Side-chain changes in a minibinder designed against anthranilate synthase

The target was anthranilate synthase, an enzyme of tryptophan biosynthesis, and the sequence used may represent a single domain.

Target sequence: MTILVIDNYDSFAYNLVQYVGVHTDVVVRRNDAIDLAGIGALDPDGIVVSPGPGSPESAGVSVPLFAELDYPTLGVCLGHQALCVANGAPVGHAESVVHGKPSTVAHDGGGVFADLPDRFDCGRYHSLAVRRADLPDSLVETATTLDEEGVVMGVRHVDRPHEGIQFHPESVLTDVGEQLIATFCDRCEGSDS

Starting binder, 63 residues: NEYEYYQVASALKGIALHGPKAAKNILKDPEFRKILFGLIDSEELKKYPNYEKYKKEAKKYLQ

Predicted structure:
Amino acid sequence: MTILVIDNYDSFAYNLVQYVGVHTDVVVRRNDAIDLAGIGALDPDGIVVSPGPGSPESAGVSVPLFAELDYPTLGVCLGHQALCVANGAPVGHAESVVHGKPSTVAHDGGGVFADLPDRFDCGRYHSLAVRRADLPDSLVETATTLDEEGVVMGVRHVDRPHEGIQFHPESVLTDVGEQLIATFCDRCEGSDS
Amino acid sequence: NEYEYYQVASALKGIALHGPKAAKNILKDPEFRKILFGLIDSEELKKYPNYEKYKKEAKKYLQ
Repeated sequence: MTILVIDNYDSFAYNLVQYVGVHTDVVVRRNDAIDLAGIGALDPDGIVVSPGPGSPESAGVSVPLFAELDYPTLGVCLGHQALCVANGAPVGHAESVVHGKPSTVAHDGGGVFADLPDRFDCGRYHSLAVRRADLPDSLVETATTLDEEGVVMGVRHVDRPHEGIQFHPESVLTDVGEQLIATFCDRCEGSDS
Repeated sequence: NEYEYYQVASALKGIALHGPKAAKNILKDPEFRKILFGLIDSEELKKYPNYEKYKKEAKKYLQ
């Protein structure tokens, strides 16, 4: 089984890659070093879209792949925002910027959240977010922070096998991250049938 | 900077949990490698959970 990781120029992308690499063979490509035709020629079993600086609209193939392709795909942080943008949800500044402190997350128990505790702490490093009110009908909210802000932390596409998480599963602050990534990889194998 | 410390702490956890395979993947990136070895013993990392435990285990695979 091969997972393609789209590296959005994250200096620490290999923190995420090493979690995926426990379960699968991994191919890593920068967001501007592969296009949709190249992804098709590779024919991966699934795709992970990494964190990165800047906006999702400037992240090369990241938005187009969520708009056009049906591979099982997990967007992380910037990649989550790319999934949202591909579905018409704008990205804005988060009401509060959280760096280096855990947030408690509740989730719907589906997709990558299957078999996780009902609530868990996660690491967050983002100044941009997608607001609940801006989510289109093609995306459902799958996770939220349990603070007053109630920040959207996860989404799932209603038809395509696409999921996004705003938090970092690879973070030292995200204890469930190994299981979350394992569940994604398992779903990539099952989708292949 | 603070992001670098956070990411080094995260790397130590990953290497501690996944052993030589995680170390091999992280060390493929020369910039990440440089930051990791430069900061691995920094006082700023002590605030992260289980830092001493993860560092001790991870160092077995960073040789």

The target site had a helical part, including Y14, N15, Q18, Y19, V22 and E178, and a loop part, including residues 10–12, 123–125, H168 and 170–175. All structures and outcomes here are model predictions that have not been checked by experiment. Each mutant was built on, and compared with, the best design up to that point, called the baseline. Changes always refer to binder residues.

The first mutant carried Y6->W, in helix 1, where the tyrosine packed against target Y125, S171 and L173 and hydrogen-bonded to S171. It ranked better and became the baseline. Tryptophan kept these contacts and also reached target G123, R124 and H168. Its larger ring probably covered more of the loop surface while still offering a hydrogen-bond donor.

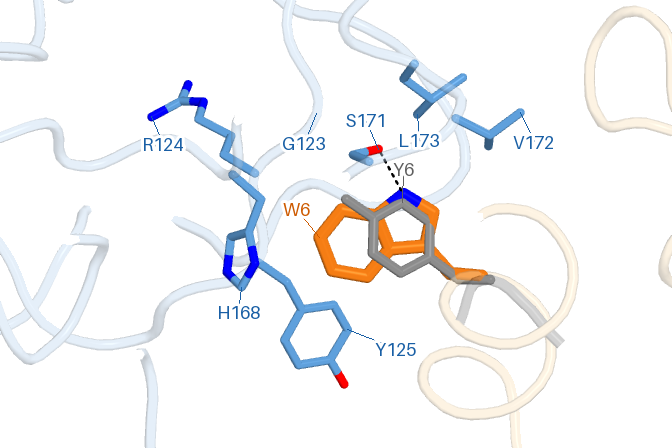
Y6->W near target R124, Y125, H168 and S171, with the old side chain gray, the new one orange and target residues blue. Here and below, any dashes link polar atoms that lie close in one sampled model; some don't hold up in repeat predictions, and the text doesn't count them.

The next mutant combined W6->R, D29->N and E31->D. Besides the tryptophan, this replaced a loop aspartate resting on target Y14 and a helix 3 glutamate with no lasting target contact. The result was a large predicted loss. R6 hydrogen-bonded to the backbone of target R124 and touched L173 but gave up the other contacts of the ring, and binder H18 lost its bond to target Q18. N29 still met Y14, and D31 remained free. Lost aromatic packing was a plausible cause, although it was not tested separately.

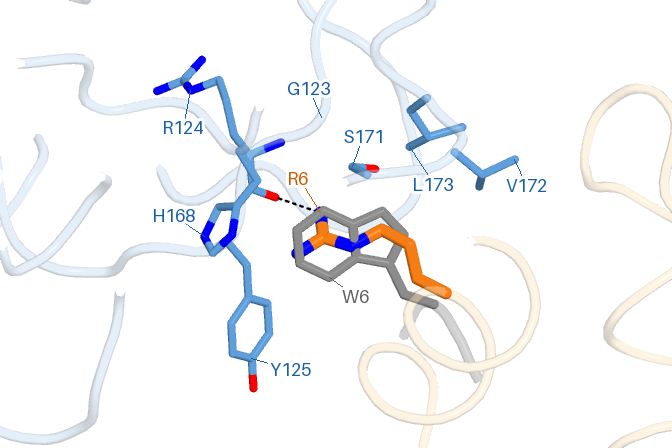
W6->R among target R124, Y125, H168, S171 and L173.

A11->S altered a helix 1 alanine whose backbone hydrogen-bonded to target N15. This mutant ranked worse. Serine bonded to N15 through its side chain instead, suggesting that a hydroxyl was a poor exchange for the close approach that alanine allowed.

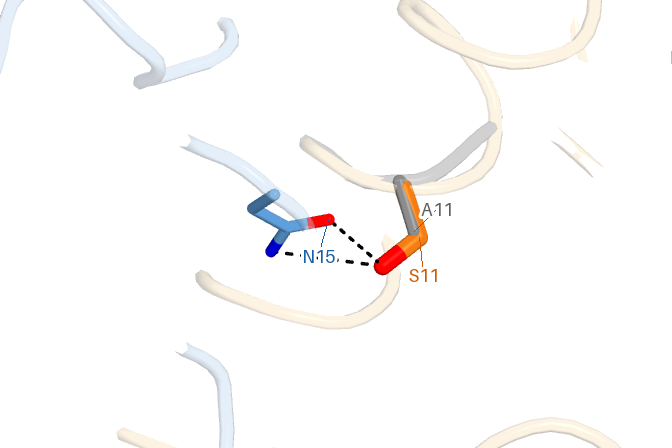
A11->S beside target N15.

A9->V, L17->Q and F32->H were made together. In helix 1, A9 lay against target V172 and L17 grazed Y19 and E178, while F32 in helix 3 packed on target F12, Y14 and N15. The combination was predicted to weaken binding. V9 kept V172, Q17 only brushed E178, and H32 lost its packing on N15 but bonded to the backbone of target A13 and Y14. Binder Y3 and Q7 found new polar partners, while Y3 and E4 left target F12 and W6 left L173. The new hydrogen bonds apparently did not repay the lost packing, but no single change could be blamed.

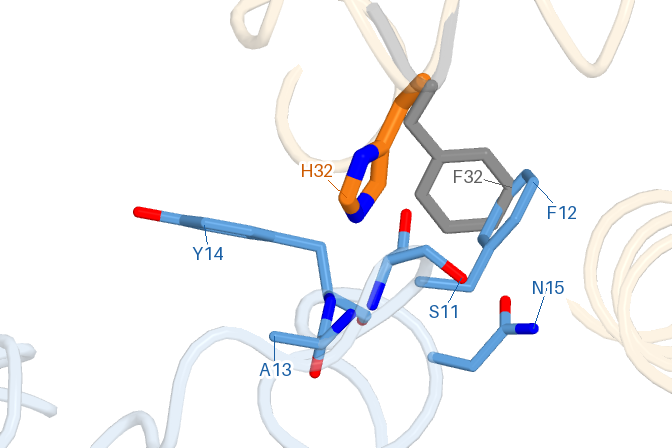
F32->H against target F12, A13, Y14 and N15.

S10->H replaced a helix 1 serine that sat against target S171 and hydrogen-bonded to the backbone of V172. It ranked far worse, and no reliable bound arrangement emerged. An imidazole ring may have been too bulky so close to the target loop.

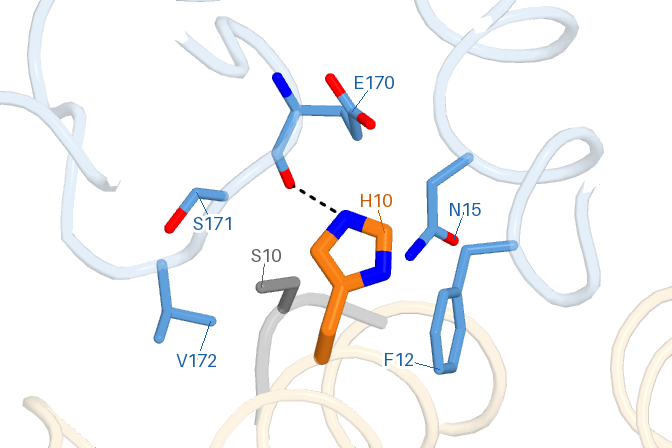
S10->H near target N15, E170, S171 and V172.

Another mutant made Q7->R, G14->D and L17->F, all in helix 1. Q7 packed on target F12 and bonded to N15 through both backbone and side chain. G14 lightly touched target Q18 and Y19, and L17 lay at the edge of Y19 and E178. Predicted binding fell sharply, and the binder could not be placed with confidence. Disrupting the glutamine's bonds or crowding the space beside the glycine could each have been responsible.

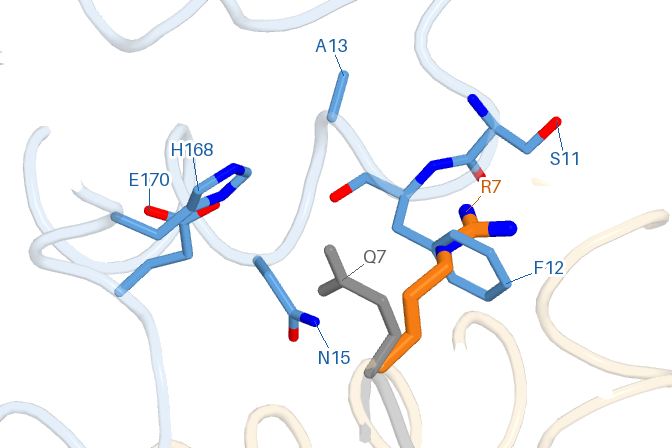
Q7->R, overlaid on the earlier design's pose, near target F12, N15, H168 and E170.

A22->G removed a helix 2 methyl group that rested on target Q18. The ranking was essentially unchanged, and the baseline was kept. Glycine only skimmed Q18, and binder I26 also stopped packing there, so these contacts seemed to contribute little.

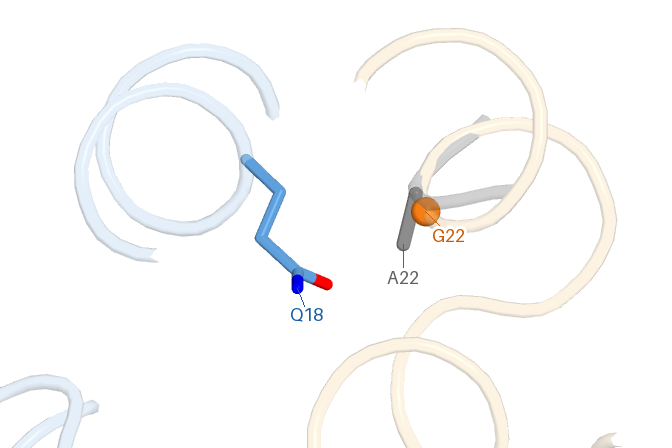
A22->G beside target Q18.

K21->L, also in helix 2, replaced a lysine that lay against target G21 and bonded to its backbone. Neither a gain nor a loss was predicted, and the change was set aside. Leucine packed on target V22 instead, perhaps trading an exposed hydrogen bond for a hydrophobic contact of similar value.

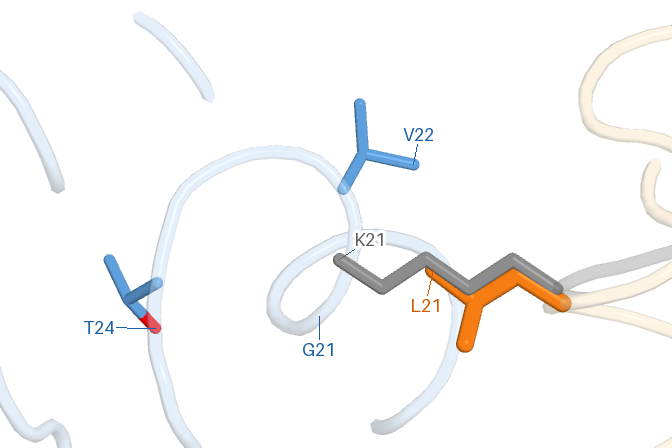
K21->L near target G21, V22 and T24.

S10->N, A22->G and Y54->A were then combined. S10 engaged target S171 and the V172 backbone, A22 met Q18, and Y54 in helix 5 made only glancing contact with V172. This mutant was predicted to strengthen binding, and all three changes entered the baseline. N10 preserved the serine's contacts, G22 stayed marginal, and A54 had no steady partner. Elsewhere, binder K13 gained a bond to the target S171 backbone but lost its salt bridge to D175. Binder L17 and H18 gained packing on target Y19 and Q18, respectively, while W6 lost packing on L173 and H18 on E178. The binder may have settled slightly differently. A22->G had been neutral alone, but the source of the gain was not isolated.

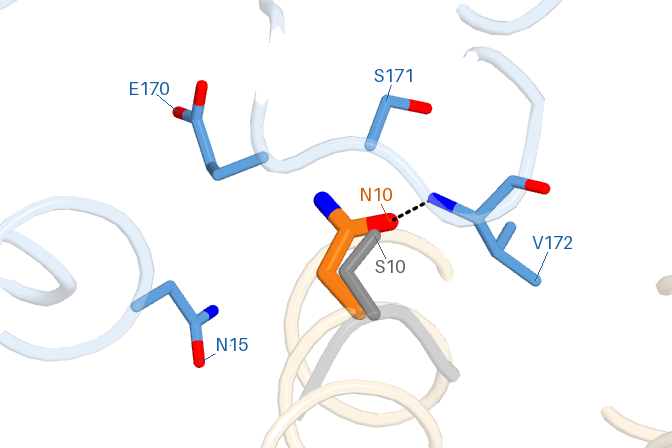
S10->N near target N15, E170, S171 and V172.

The following mutant carried A11->S, K21->L and K59->L. A11 still made its backbone bond to target N15, K21 now only brushed target Q18, G21 and V22, and K59 in helix 5 had no stable contact. It ranked far worse. S11 again bonded to N15 by its side chain, L21 packed on target G21 and V22, and L59 stayed unengaged, while binder F32 lost its packing on N15. The earlier single changes made the serine the likeliest cause.

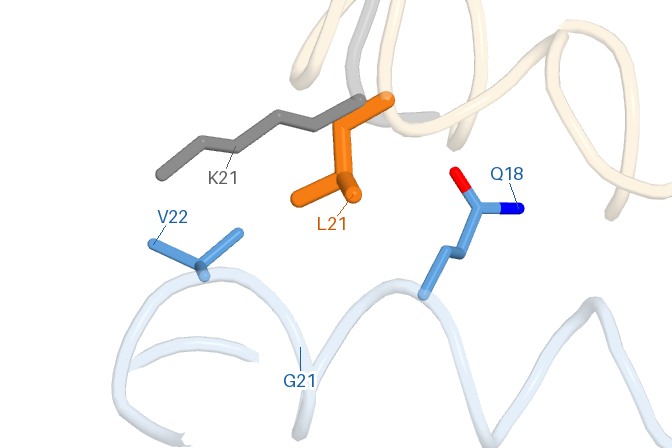
K21->L near target Q18, G21 and V22.

A11->S was also made alone on this baseline, again replacing the alanine next to target N15. It gave a large predicted loss, so the serine could by itself account for the preceding result. Both its backbone and side chain bonded to N15, but binder H18 lost its hydrogen bond to target E178. Accommodating the hydroxyl may have disturbed the seating of helix 1 farther along.

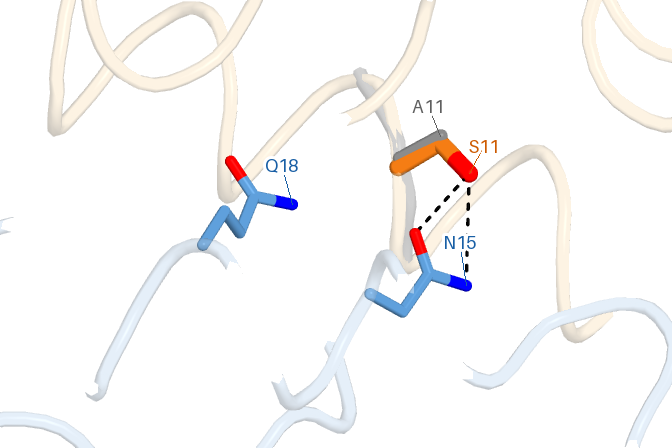
A11->S near target N15 and Q18.

E4->Q, I26->L and F32->L changed one residue in each of helices 1, 2 and 3. E4 grazed target F12, I26 grazed Y14, N15 and Q18, and F32 packed on F12, Y14 and N15. The mutant ranked far below the baseline. Q4 and L26 packed more closely on their neighbors, and binder Y3, W6 and N10 picked up contacts. However, L32 no longer reached target N15, and the bonds from binder A11 to N15 and from H18 to E178 disappeared. Removing the phenyl ring may have unsettled this region, although the other changes could have contributed.

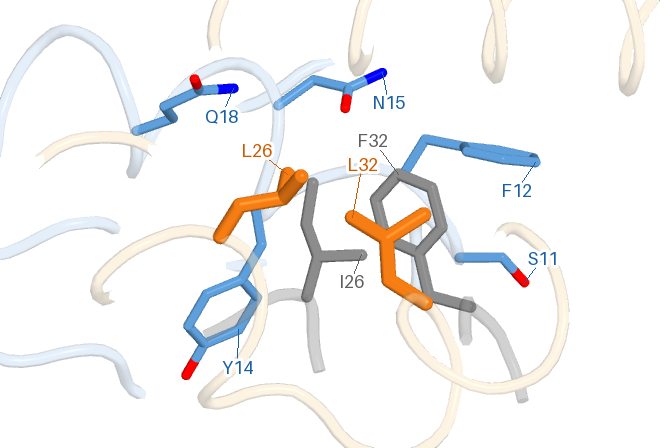
F32->L and I26->L against target F12, Y14, N15 and Q18.

Y3->I replaced the tyrosine near the start of helix 1 that packed on target F12 and Y125. It was predicted to weaken binding greatly, and no trustworthy complex was obtained. A short, branched side chain probably could not span the two target rings as tyrosine did.

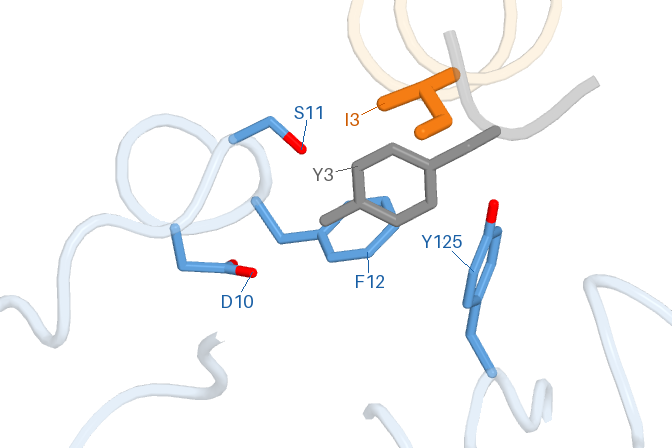
Y3->I near target D10, F12 and Y125.

P20->E, K21->L and R33->K came next. P20 in helix 2 and R33 in helix 3 had no persistent target contact, and K21 lightly touched target Q18, G21 and V22. The set produced a predicted gain and became the baseline. L21 packed on V22, while E20 and K33 stayed off the interface. Since K21->L alone had been neutral on an earlier baseline, the contacts did not clearly explain the gain.

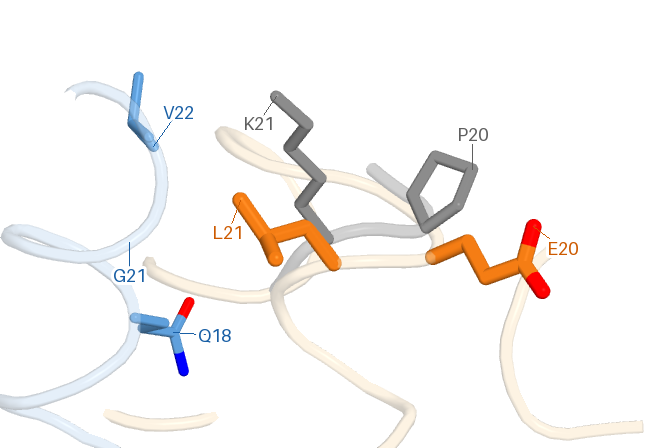
K21->L and P20->E, with target Q18, G21 and V22.

A11->N put an amide side chain where the alanine's backbone bonded to target N15. This ranked far worse, with no dependable binding pose. Together with the serine mutants, it suggested that the position had little tolerance for anything larger or more polar than a methyl group.

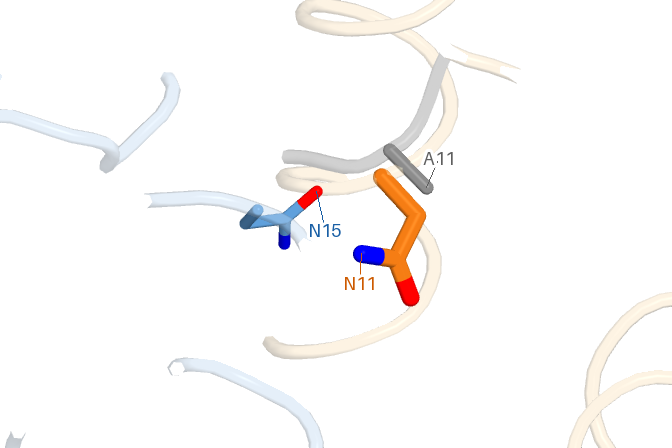
A11->N beside target N15.

E2->Q neutralized a helix 1 glutamate that made no steady contact with the target. A large loss was predicted, and the binder's placement became uncertain. The contacts offered no explanation, though an effect of charge on the helix's amino end was possible.

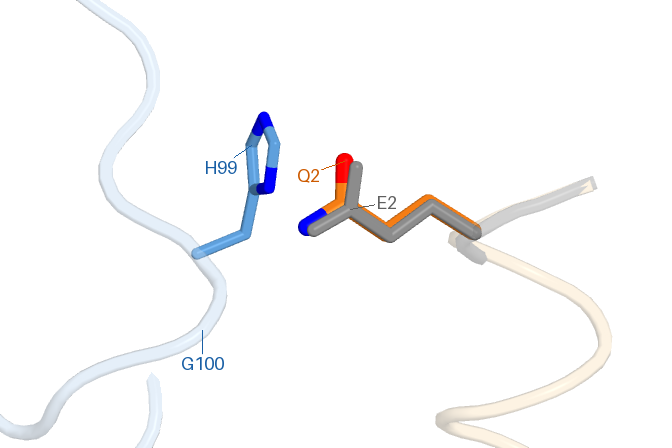
E2->Q, overlaid on the earlier design's pose, near target H99 and G100.

D29->E lengthened the loop aspartate, which by now only skimmed target S11. It ranked about level with the baseline and was not kept. Glutamate packed on target Y14, but this peripheral contact apparently added little.

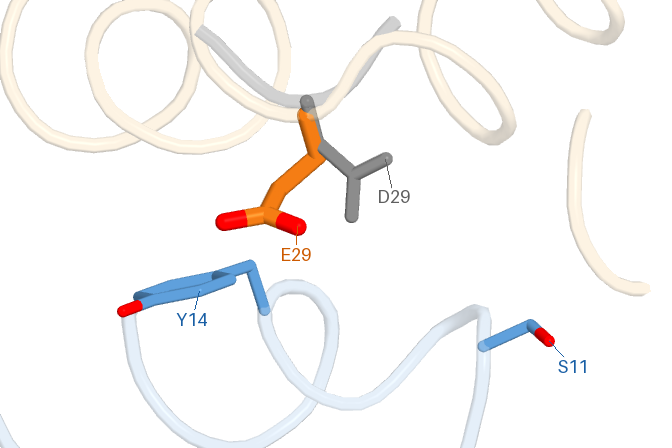
D29->E near target S11 and Y14.

E2->F, N10->H and A11->M were combined in helix 1. E2 had no regular partner, N10 engaged target S171 and the V172 backbone, and A11 bonded to N15. The mutant ranked far worse and yielded no credible bound structure. Each position had already given a loss when changed alone, and crowding at 10 and 11 was a reasonable but unproven cause.

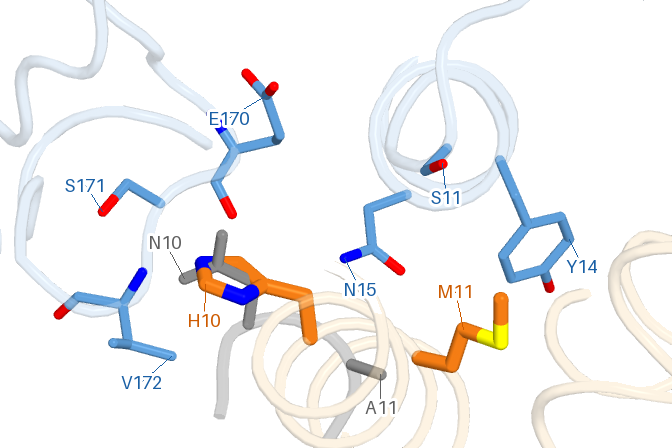
N10->H and A11->M near target N15, E170, S171 and V172.

The best design overall carried Y6->W, S10->N, P20->E, K21->L, A22->G, R33->K and Y54->A. It ranked far better than the starting binder, and its interface was predicted with confidence.

Final sequence: NEYEYWQVANALKGIALHGELGAKNILKDPEFKKILFGLIDSEELKKYPNYEKAKKEAKKYLQ

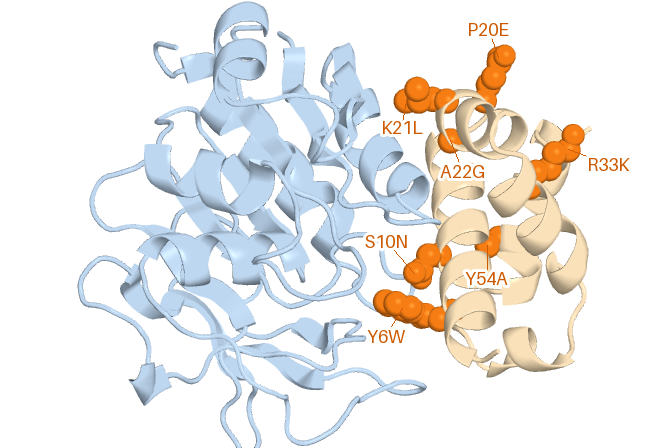
The final complex, with the target pale blue, the binder pale orange and side chains differing from the start as orange spheres.

Overall, the predictions favored an interface carried by binder helix 1, with tyrosine at 3 across target F12 and Y125, tryptophan at 6 against the loops around Y125 and H168, a compact hydrogen-bonding residue at 10 for the V172 backbone, and alanine at 11 beside N15. The best design also retained Q7 bonded to target N15, K13 bonded to the S171 and T174 backbone, H18 bonded to Q18 and E178, and F32 on F12 and N15, although none of these was changed alone. Binder positions 21, 22 and 29 tolerated the substitutions tried singly. The predictions argued against histidine at 10, larger or polar side chains at 11, loss of the glutamate at 2, isoleucine at 3 and, less certainly, replacing W6 or F32.